Varying a nanobody against an Smr domain-containing protein

The nanobody covered a largely helical surface of its target, an Smr domain-containing protein. Two helices presented a mixture of nonpolar and charged side chains, and a loop and a short strand completed the patch.

Target sequence: MPYQNPQKSNLFKKMSVPNEIHLRRDKVVPAIERLKTYIEDAKNAGMKEIRVIHGRAGSGDMRRAVHELLTVHTEVENFYSAPPAEGGPGATIAVLTISPHS

Starting nanobody sequence: QLQLVESGGGLVQAGGSLRLSCTASGSAFAMGWFRQGPGKEREFVASILLSIGYTYYADSVKGRFTISRDNAKNTLYLQMNSLKSEDTAVYYCAATRLGRPSGFYDHWGKGTRVTVSS

The two are predicted to dock like this:
């Protein structure tokens, strides 16, 4: 439906998808599953960007896998490493598509 | 630079199977399959996350297509089962170079034609 009642948007904010997801304590494959679902939920909620907290410790396996998923995910238009104030190399900002095509 | 060569396309009856191959001349950050049907825009089919082997599919092919790779041969495969006429397309192997955070597929094969007859 094209119309949304502004008063009801406060209820949706209480149930809204968080603007970041934390993957640091997950094993890589379960983390990728969670991230895939989170991106779909974020897109359905109309979010334009998300922050993925994957950490910088260890071999970098999580960061690599996150970037691979973001590269292939059809709802992700672009991504880049977070600025130092927003997590630096331990976080990635993903920009989501506004439309379902392209 | 990075070269991608597809093979395995052909004519197949609906309900049939076909296996596509893509051999890469070097390392890639990500690889996948795309297709373009007659009069349609190019669309994503499947990819595999090279670091962990996680597979990712378009909804239209889930349960029918299986992507896999042979690291020793640097070859990506697409097993296509239960083929439908709407799977008729030129199938492209695509890759992006290591270290490209923007997520562009900037290397493409010439494509291999798949025709599914009724």
């Amino acid at each position: 439906m094209p119309y949304q009642n502004p008063q009801k948007s406060n209820l949706f904010k209480k149930m809204s998808v968080p603007n970041e997801i934390h993957l640091r304590r997950d094993k890589v494959v379960p983390a990728i599953e969670r991230l895939k679902t989170y991106i779909e939920d974020a897109k359905n909620a109309g979010m334009k960007e998300i922050r993925v907290i994957h950490g910088r410790a260890g071999s970098g396996d999580m960061r690599r896998a996150v970037h691979e998923l973001l590269t292939v995910h059809t709802e992700v238009e672009n991504f880049y490493s977070a600025p130092p104030a927003e997590g630096g190399p331990g976080a990635t900002i993903a920009v989501l598509t506004i439309s379902p095509h392209s | 630079q990075l070269q991608l060569v597809e093979s395995g396309g052909g004519l197949v009856q609906a309900g049939g199977s076909l296996r596509l191959s893509c051999t890469a001349s070097g390392s890639a950050f990500a690889m996948g399959w795309f297709r373009q049907g007659p009069g349609k825009e190019r669309e994503f089919v499947a990819s595999i996350l090279l670091s962990i082997g996680y597979t990712y599919y378009a909804d239209s092919v889930k349960g029918r297509f299986t992507i896999s790779r042979d690291n020793a041969k640097n070859t990506l495969y697409l097993q296509m089962n239960s083929l439908k006429s709407e799977d008729t397309a030129v199938y492209y192997c695509a890759a992006t170079r290591l270290g490209r955070p923007s997520g562009f597929y900037d290397h493409w094969g010439k494509g291999t034609r798949v025709t599914v007859s009724s």

All structures and outcomes described here were computed, and none came from a binding experiment. Numbering runs sequentially along each chain and follows no antibody scheme.

In the starting model, binder L50 and S51 hydrogen-bonded to target E68, flanked by binder F29 and L49. Binder Y54 and Y56 hydrogen-bonded to target E33 and H73, respectively. Each mutant was made from the best design so far and compared with it.

S47K with S51N gave a large predicted loss. Binder S47 had rested against target V72, and S51 had held target E68 through both backbone and side chain. Larger residues may have crowded these sites, but the mutant could not be placed reliably, so its contacts were unknown.

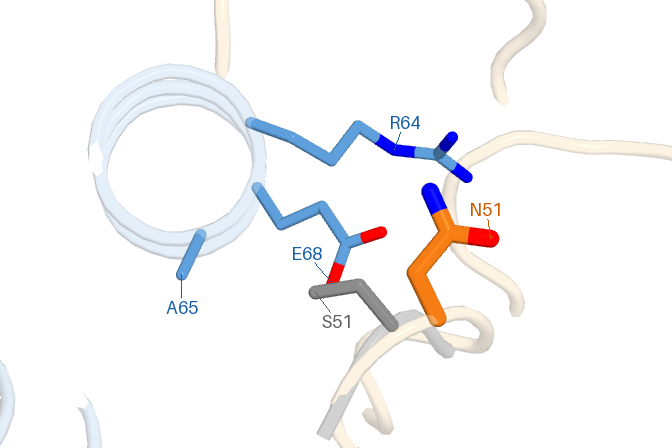
S51N overlaid on the earlier pose near target R64, A65 and E68, with the old side chain gray, the new one orange and target residues blue. The close-ups each come from a single predicted structure, whose polar contacts are dashed; the text goes by what most predictions agree on, which may be fewer bonds.

F29V with S102N greatly reduced predicted binding. The binder's F29 ring had lain against target R64, H67 and E68, while S102 only grazed the target strand. No dependable pose emerged, though valine would probably cover less of the helix.

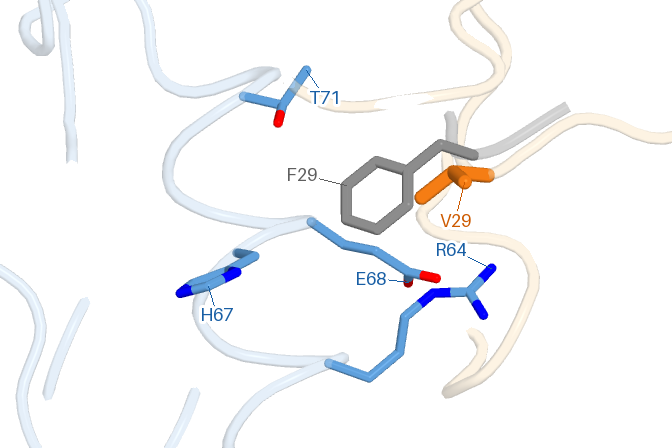
F29V overlaid on the earlier pose, with target R64, H67, E68 and T71.

F29Y and Y54F together made the modelled interaction much weaker. One binder ring gained a hydroxyl, and the other lost the hydroxyl that could bond to target E33. Either change could have been responsible, and the binding geometry was uncertain.

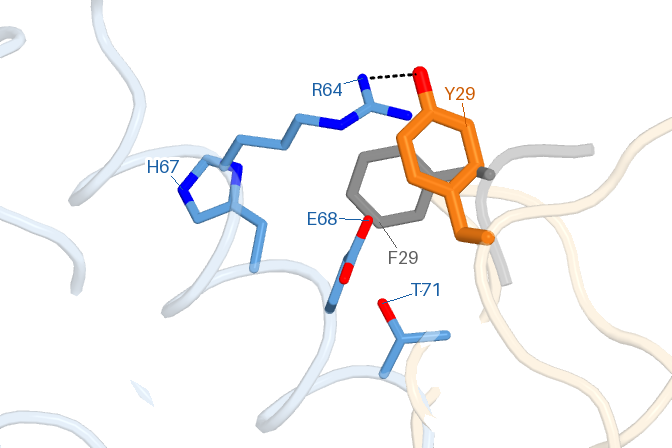
F29Y beside target R64, H67, E68 and T71.

F29W with L50I was expected to hurt badly. Binder L50 had bonded to target E68 through its backbone, which isoleucine could in principle also do. Tryptophan's bulk or isoleucine's branching may have disturbed the fit, but the model was too uncertain to tell.

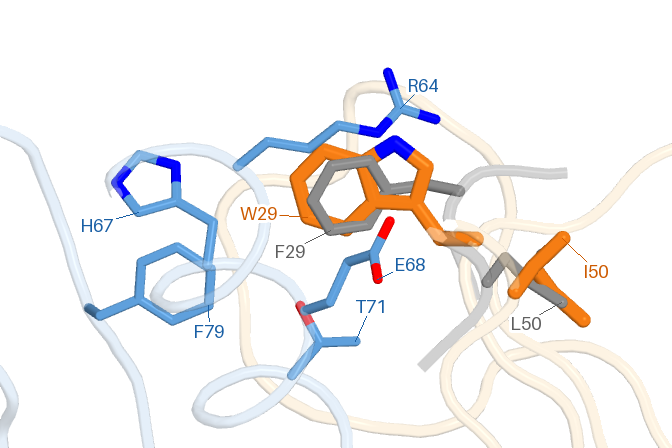
F29W and L50I with target R64, H67, E68, T71 and F79.

F29T with R100Y was predicted to be very harmful. Binder R100 had only brushed target F79, so removing the well-packed F29 ring seemed the likelier cause, although no reliable pose was available to support this.

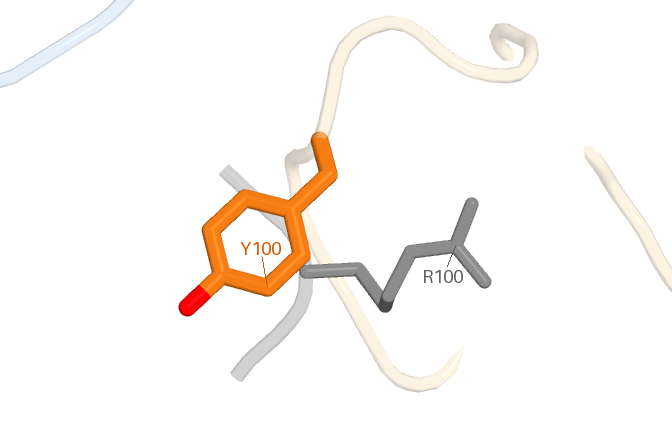
R100Y, with no target residue close enough to be drawn.

T96Y with P101W brought a large predicted loss. Binder T96 had scarcely met target T71, and P101 had sat against target F79. The mutant's placement was unresolved; two large rings may have been more than this binder loop could accommodate.

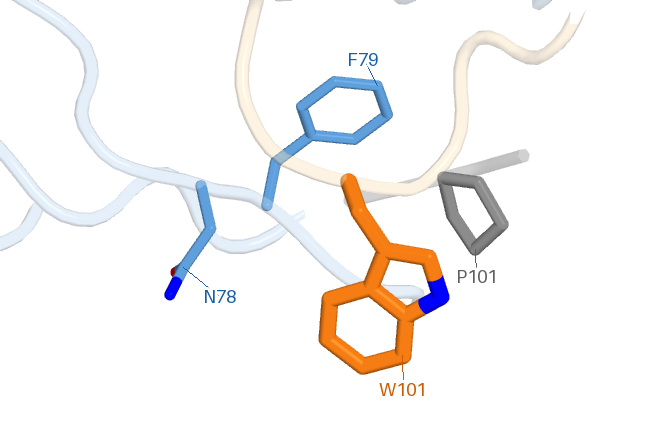
P101W near target N78 and F79.

With S51G and P101G, predicted binding was sharply reduced. The binder lost a hydroxyl that had bonded to target E68 and a ring that had touched target F79. Glycine may also have loosened both loops, and no convincing complex was obtained.

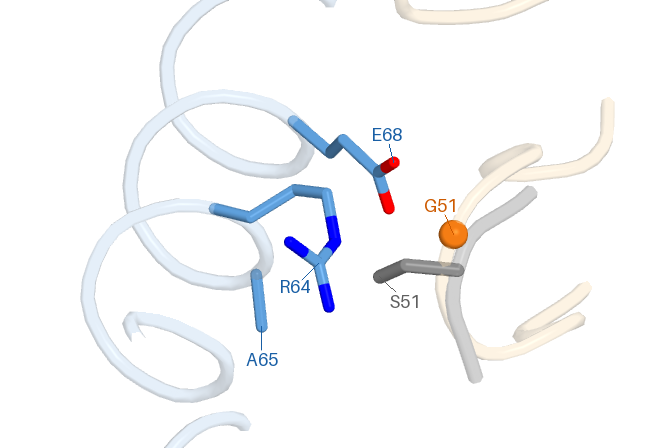
S51G near target R64, A65 and E68.

S51H with Y56V greatly weakened the modelled interaction. Binder Y56 had spanned target K36, V72 and H73, a reach that valine lacks, and histidine put a ring where a small serine had met target E68. The new contacts could not be established.

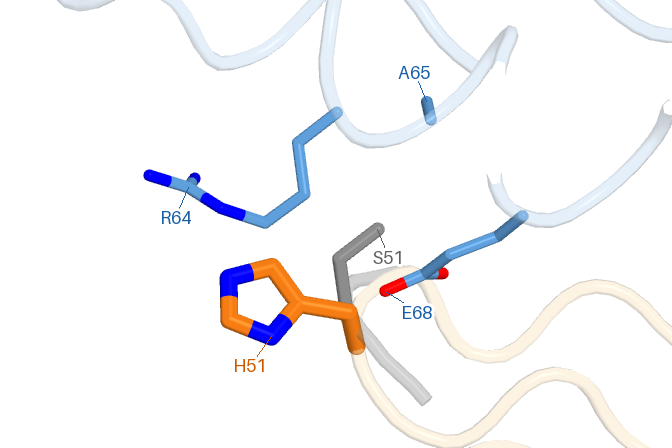
S51H beside target R64, A65 and E68.

S51V with Y56F was predicted to be harmful. Both changes removed binder hydroxyls, the likely partners of target E68 and H73, and the pose was again unreliable. Keeping a ring at position 56 may explain why the loss was milder than the preceding one, but position 51 differed too.

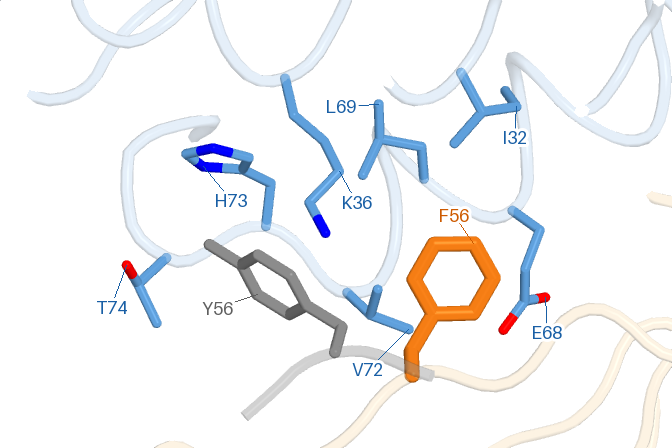
Y56F among target I32, K36, E68, L69, V72, H73 and T74.

P101G with Y105F produced a large predicted loss. Binder Y105 had made only glancing contact with target T71 and V72. Losing proline's rigidity and its contact with target F79 was therefore a plausible cause, though the mutant had no trustworthy pose.

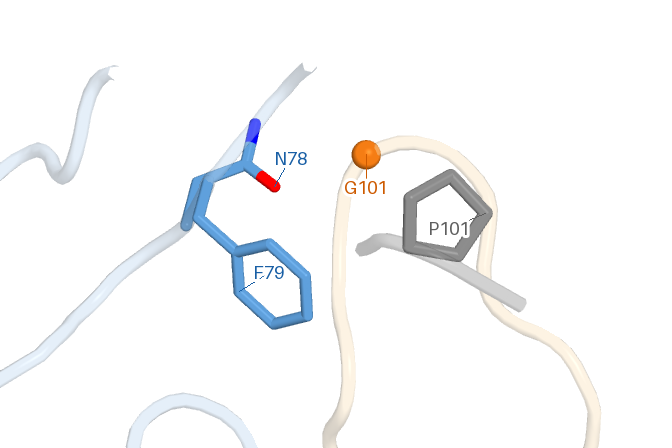
P101G overlaid on the earlier pose, with target N78 and F79.

S102M with G103R improved predicted binding. Both original binder residues had hardly engaged the target. M102 now lay against target V72 and T74 and formed a backbone-to-backbone hydrogen bond with T71, while R103 rested on target E77 and bonded to its backbone. Nearby, binder R100 gained a backbone hydrogen bond to target T71, and P101 reached target E77 and N78. The longer side chains apparently helped seat the whole loop, although their contributions could not be separated. This mutant replaced the start as the best design so far.

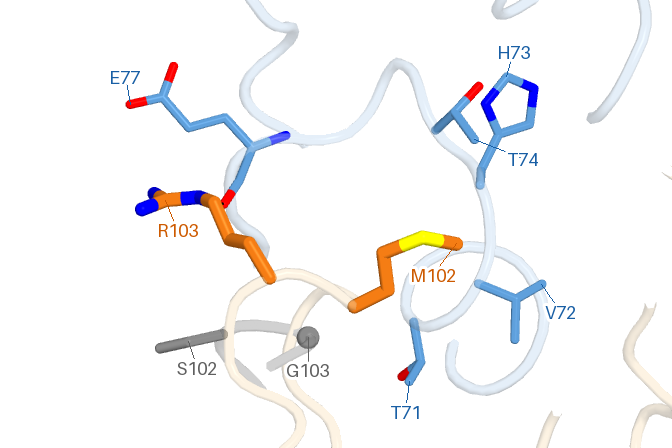
S102M and G103R with target T71, V72, H73, T74 and E77, the old binder overlaid on the new pose.

L49D with S51L was expected to hurt severely. Binder L49 had leaned on target E68 and L69. Aspartate would put a negative charge beside that glutamate just as S51L removed a hydrogen-bond partner, a likely mismatch that the uncertain model could not confirm.

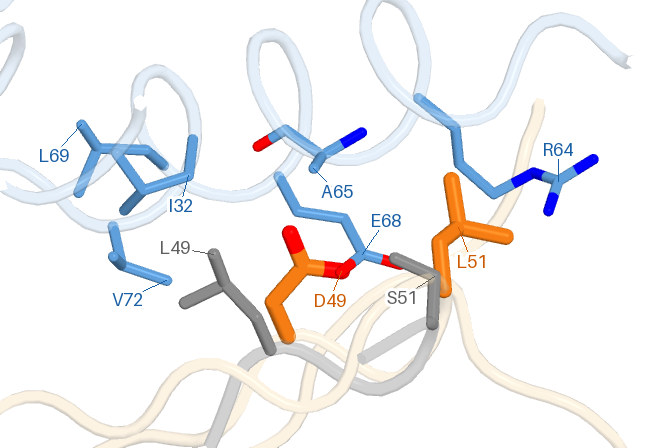
L49D and S51L overlaid on the earlier pose, with target I32, R64, A65, E68, L69 and V72.

G99E with Y105L gave a predicted gain. Where glycine had only skimmed the surface, binder E99 formed a salt bridge with target R63, hydrogen-bonded to H67 and touched F79. L105 gave up the contact that tyrosine had by then made with target T71, and binder I52 lost target A65. The glutamate's new interactions probably outweighed these losses, and both changes were carried forward.

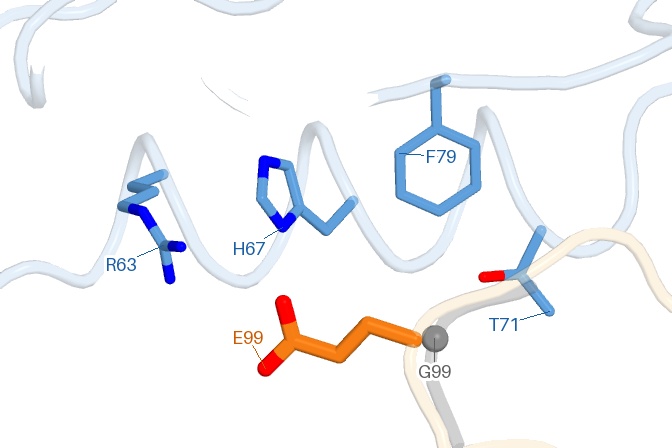
G99E with target R63, H67, T71 and F79.

F29G with S47R made the modelled interaction far weaker. The binder lost its ring against target H67 and E68, and a long, charged side chain replaced the serine beside target V72. A gap at one site and crowding at the other were both possible, but no reliable pose was found.

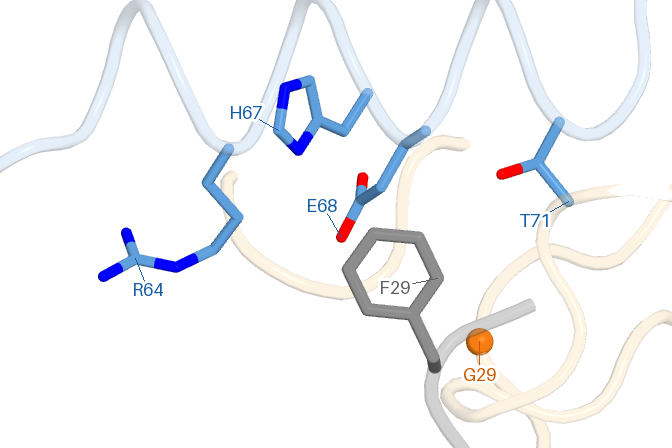
F29G near target R64, H67, E68 and T71.

L49I with I52M strongly reduced predicted binding. Binder I49 still met target E68 and L69, and M52 touched target V29 and I32 as well as the original V28. These contacts did not explain the loss.

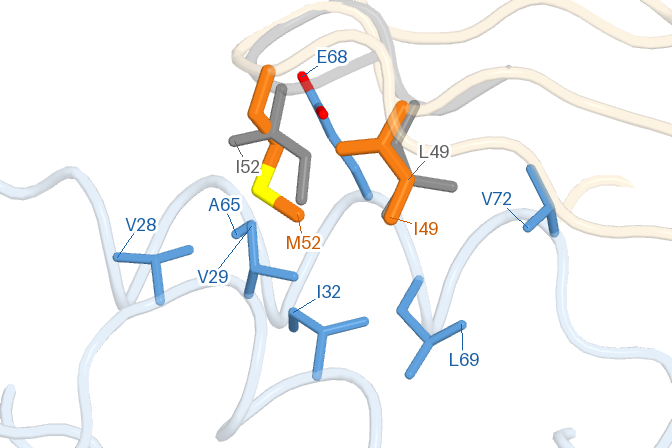
L49I and I52M among target V28, V29, I32, A65, E68, L69 and V72.

R100V with L105F was predicted to be helpful. Binder R100 had by this stage only light contact with target T71 and F79, whereas V100 made a backbone hydrogen bond to T71. F105 settled against the same threonine, where leucine had made no lasting contact. Binder I52 also regained target A65, and Y56 added a hydrogen bond to target T74. Valine may have favored a suitable backbone shape while the ring supplied packing. Both changes were kept.

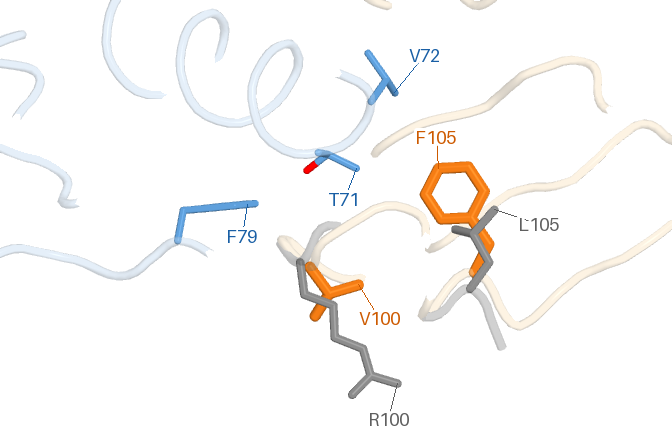
R100V and L105F with target T71, V72 and F79.

F29H with M102N led to a large predicted loss. Binder H29 kept contact with target H67 and E68, but N102 lost methionine's hold on target T71, V72 and T74 and merely grazed N78 and F79. Hydrogen bonds from binder Y56 to the target T74 backbone and from V100 to target T71 disappeared, as did the contact of P101 with target E77. New packing by binder E99 and F105 did not compensate. The pattern suggested that methionine anchored its loop, though H29 may have shared the blame.

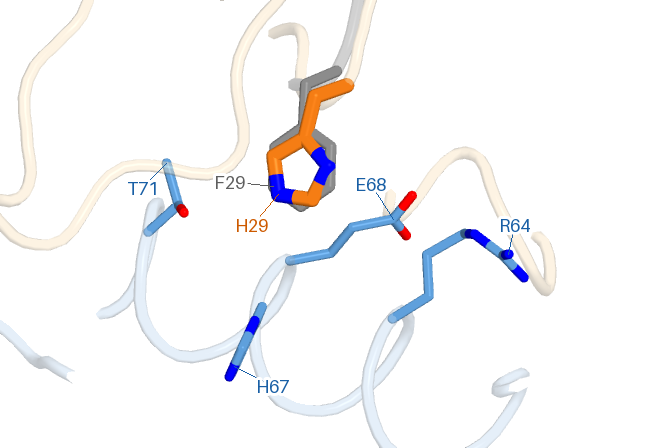
F29H beside target R64, H67, E68 and T71.

The best design overall carried G99E, R100V, S102M, G103R and Y105F relative to the start, all in the nanobody's third binding loop. Its predicted binding was greatly improved, and its interface was modelled with confidence.

Final nanobody sequence: QLQLVESGGGLVQAGGSLRLSCTASGSAFAMGWFRQGPGKEREFVASILLSIGYTYYADSVKGRFTISRDNAKNTLYLQMNSLKSEDTAVYYCAATRLEVPMRFFDHWGKGTRVTVSS

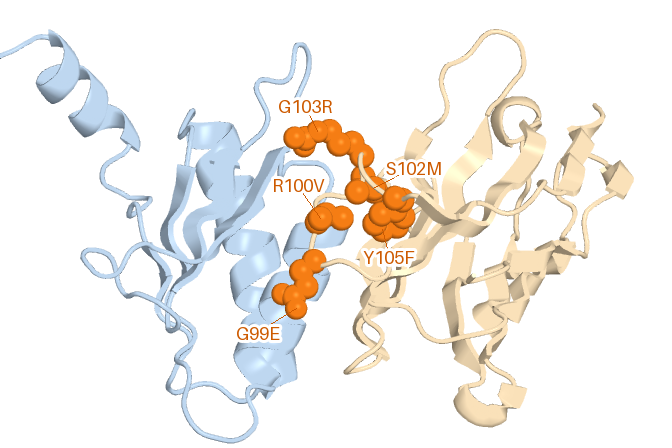
The final complex, with the target pale blue, the binder pale orange and side chains that differ from the start as orange spheres.

Because changes came in pairs, preferences at single positions remained inferences. Along the helices, the predictions favored keeping binder F29 against target H67 and E68, the small hydroxyl of S51 on target E68, and nonpolar L49 and I52 alongside. They also favored a small residue at binder position 47 and tyrosines at 54 and 56, which combined packing with hydrogen bonds.

In the third loop, the predictions favored an acidic residue at 99 facing target R63, valine at 100, proline at 101 against the strand, a long nonpolar side chain at 102 over target V72 and T74, arginine at 103 for a salt bridge with target E77, and a ring at 105 against target T71. They disfavored every mutant that replaced binder F29, S51 or P101, put a long basic residue at 47, or placed an acid at 49 beside target E68.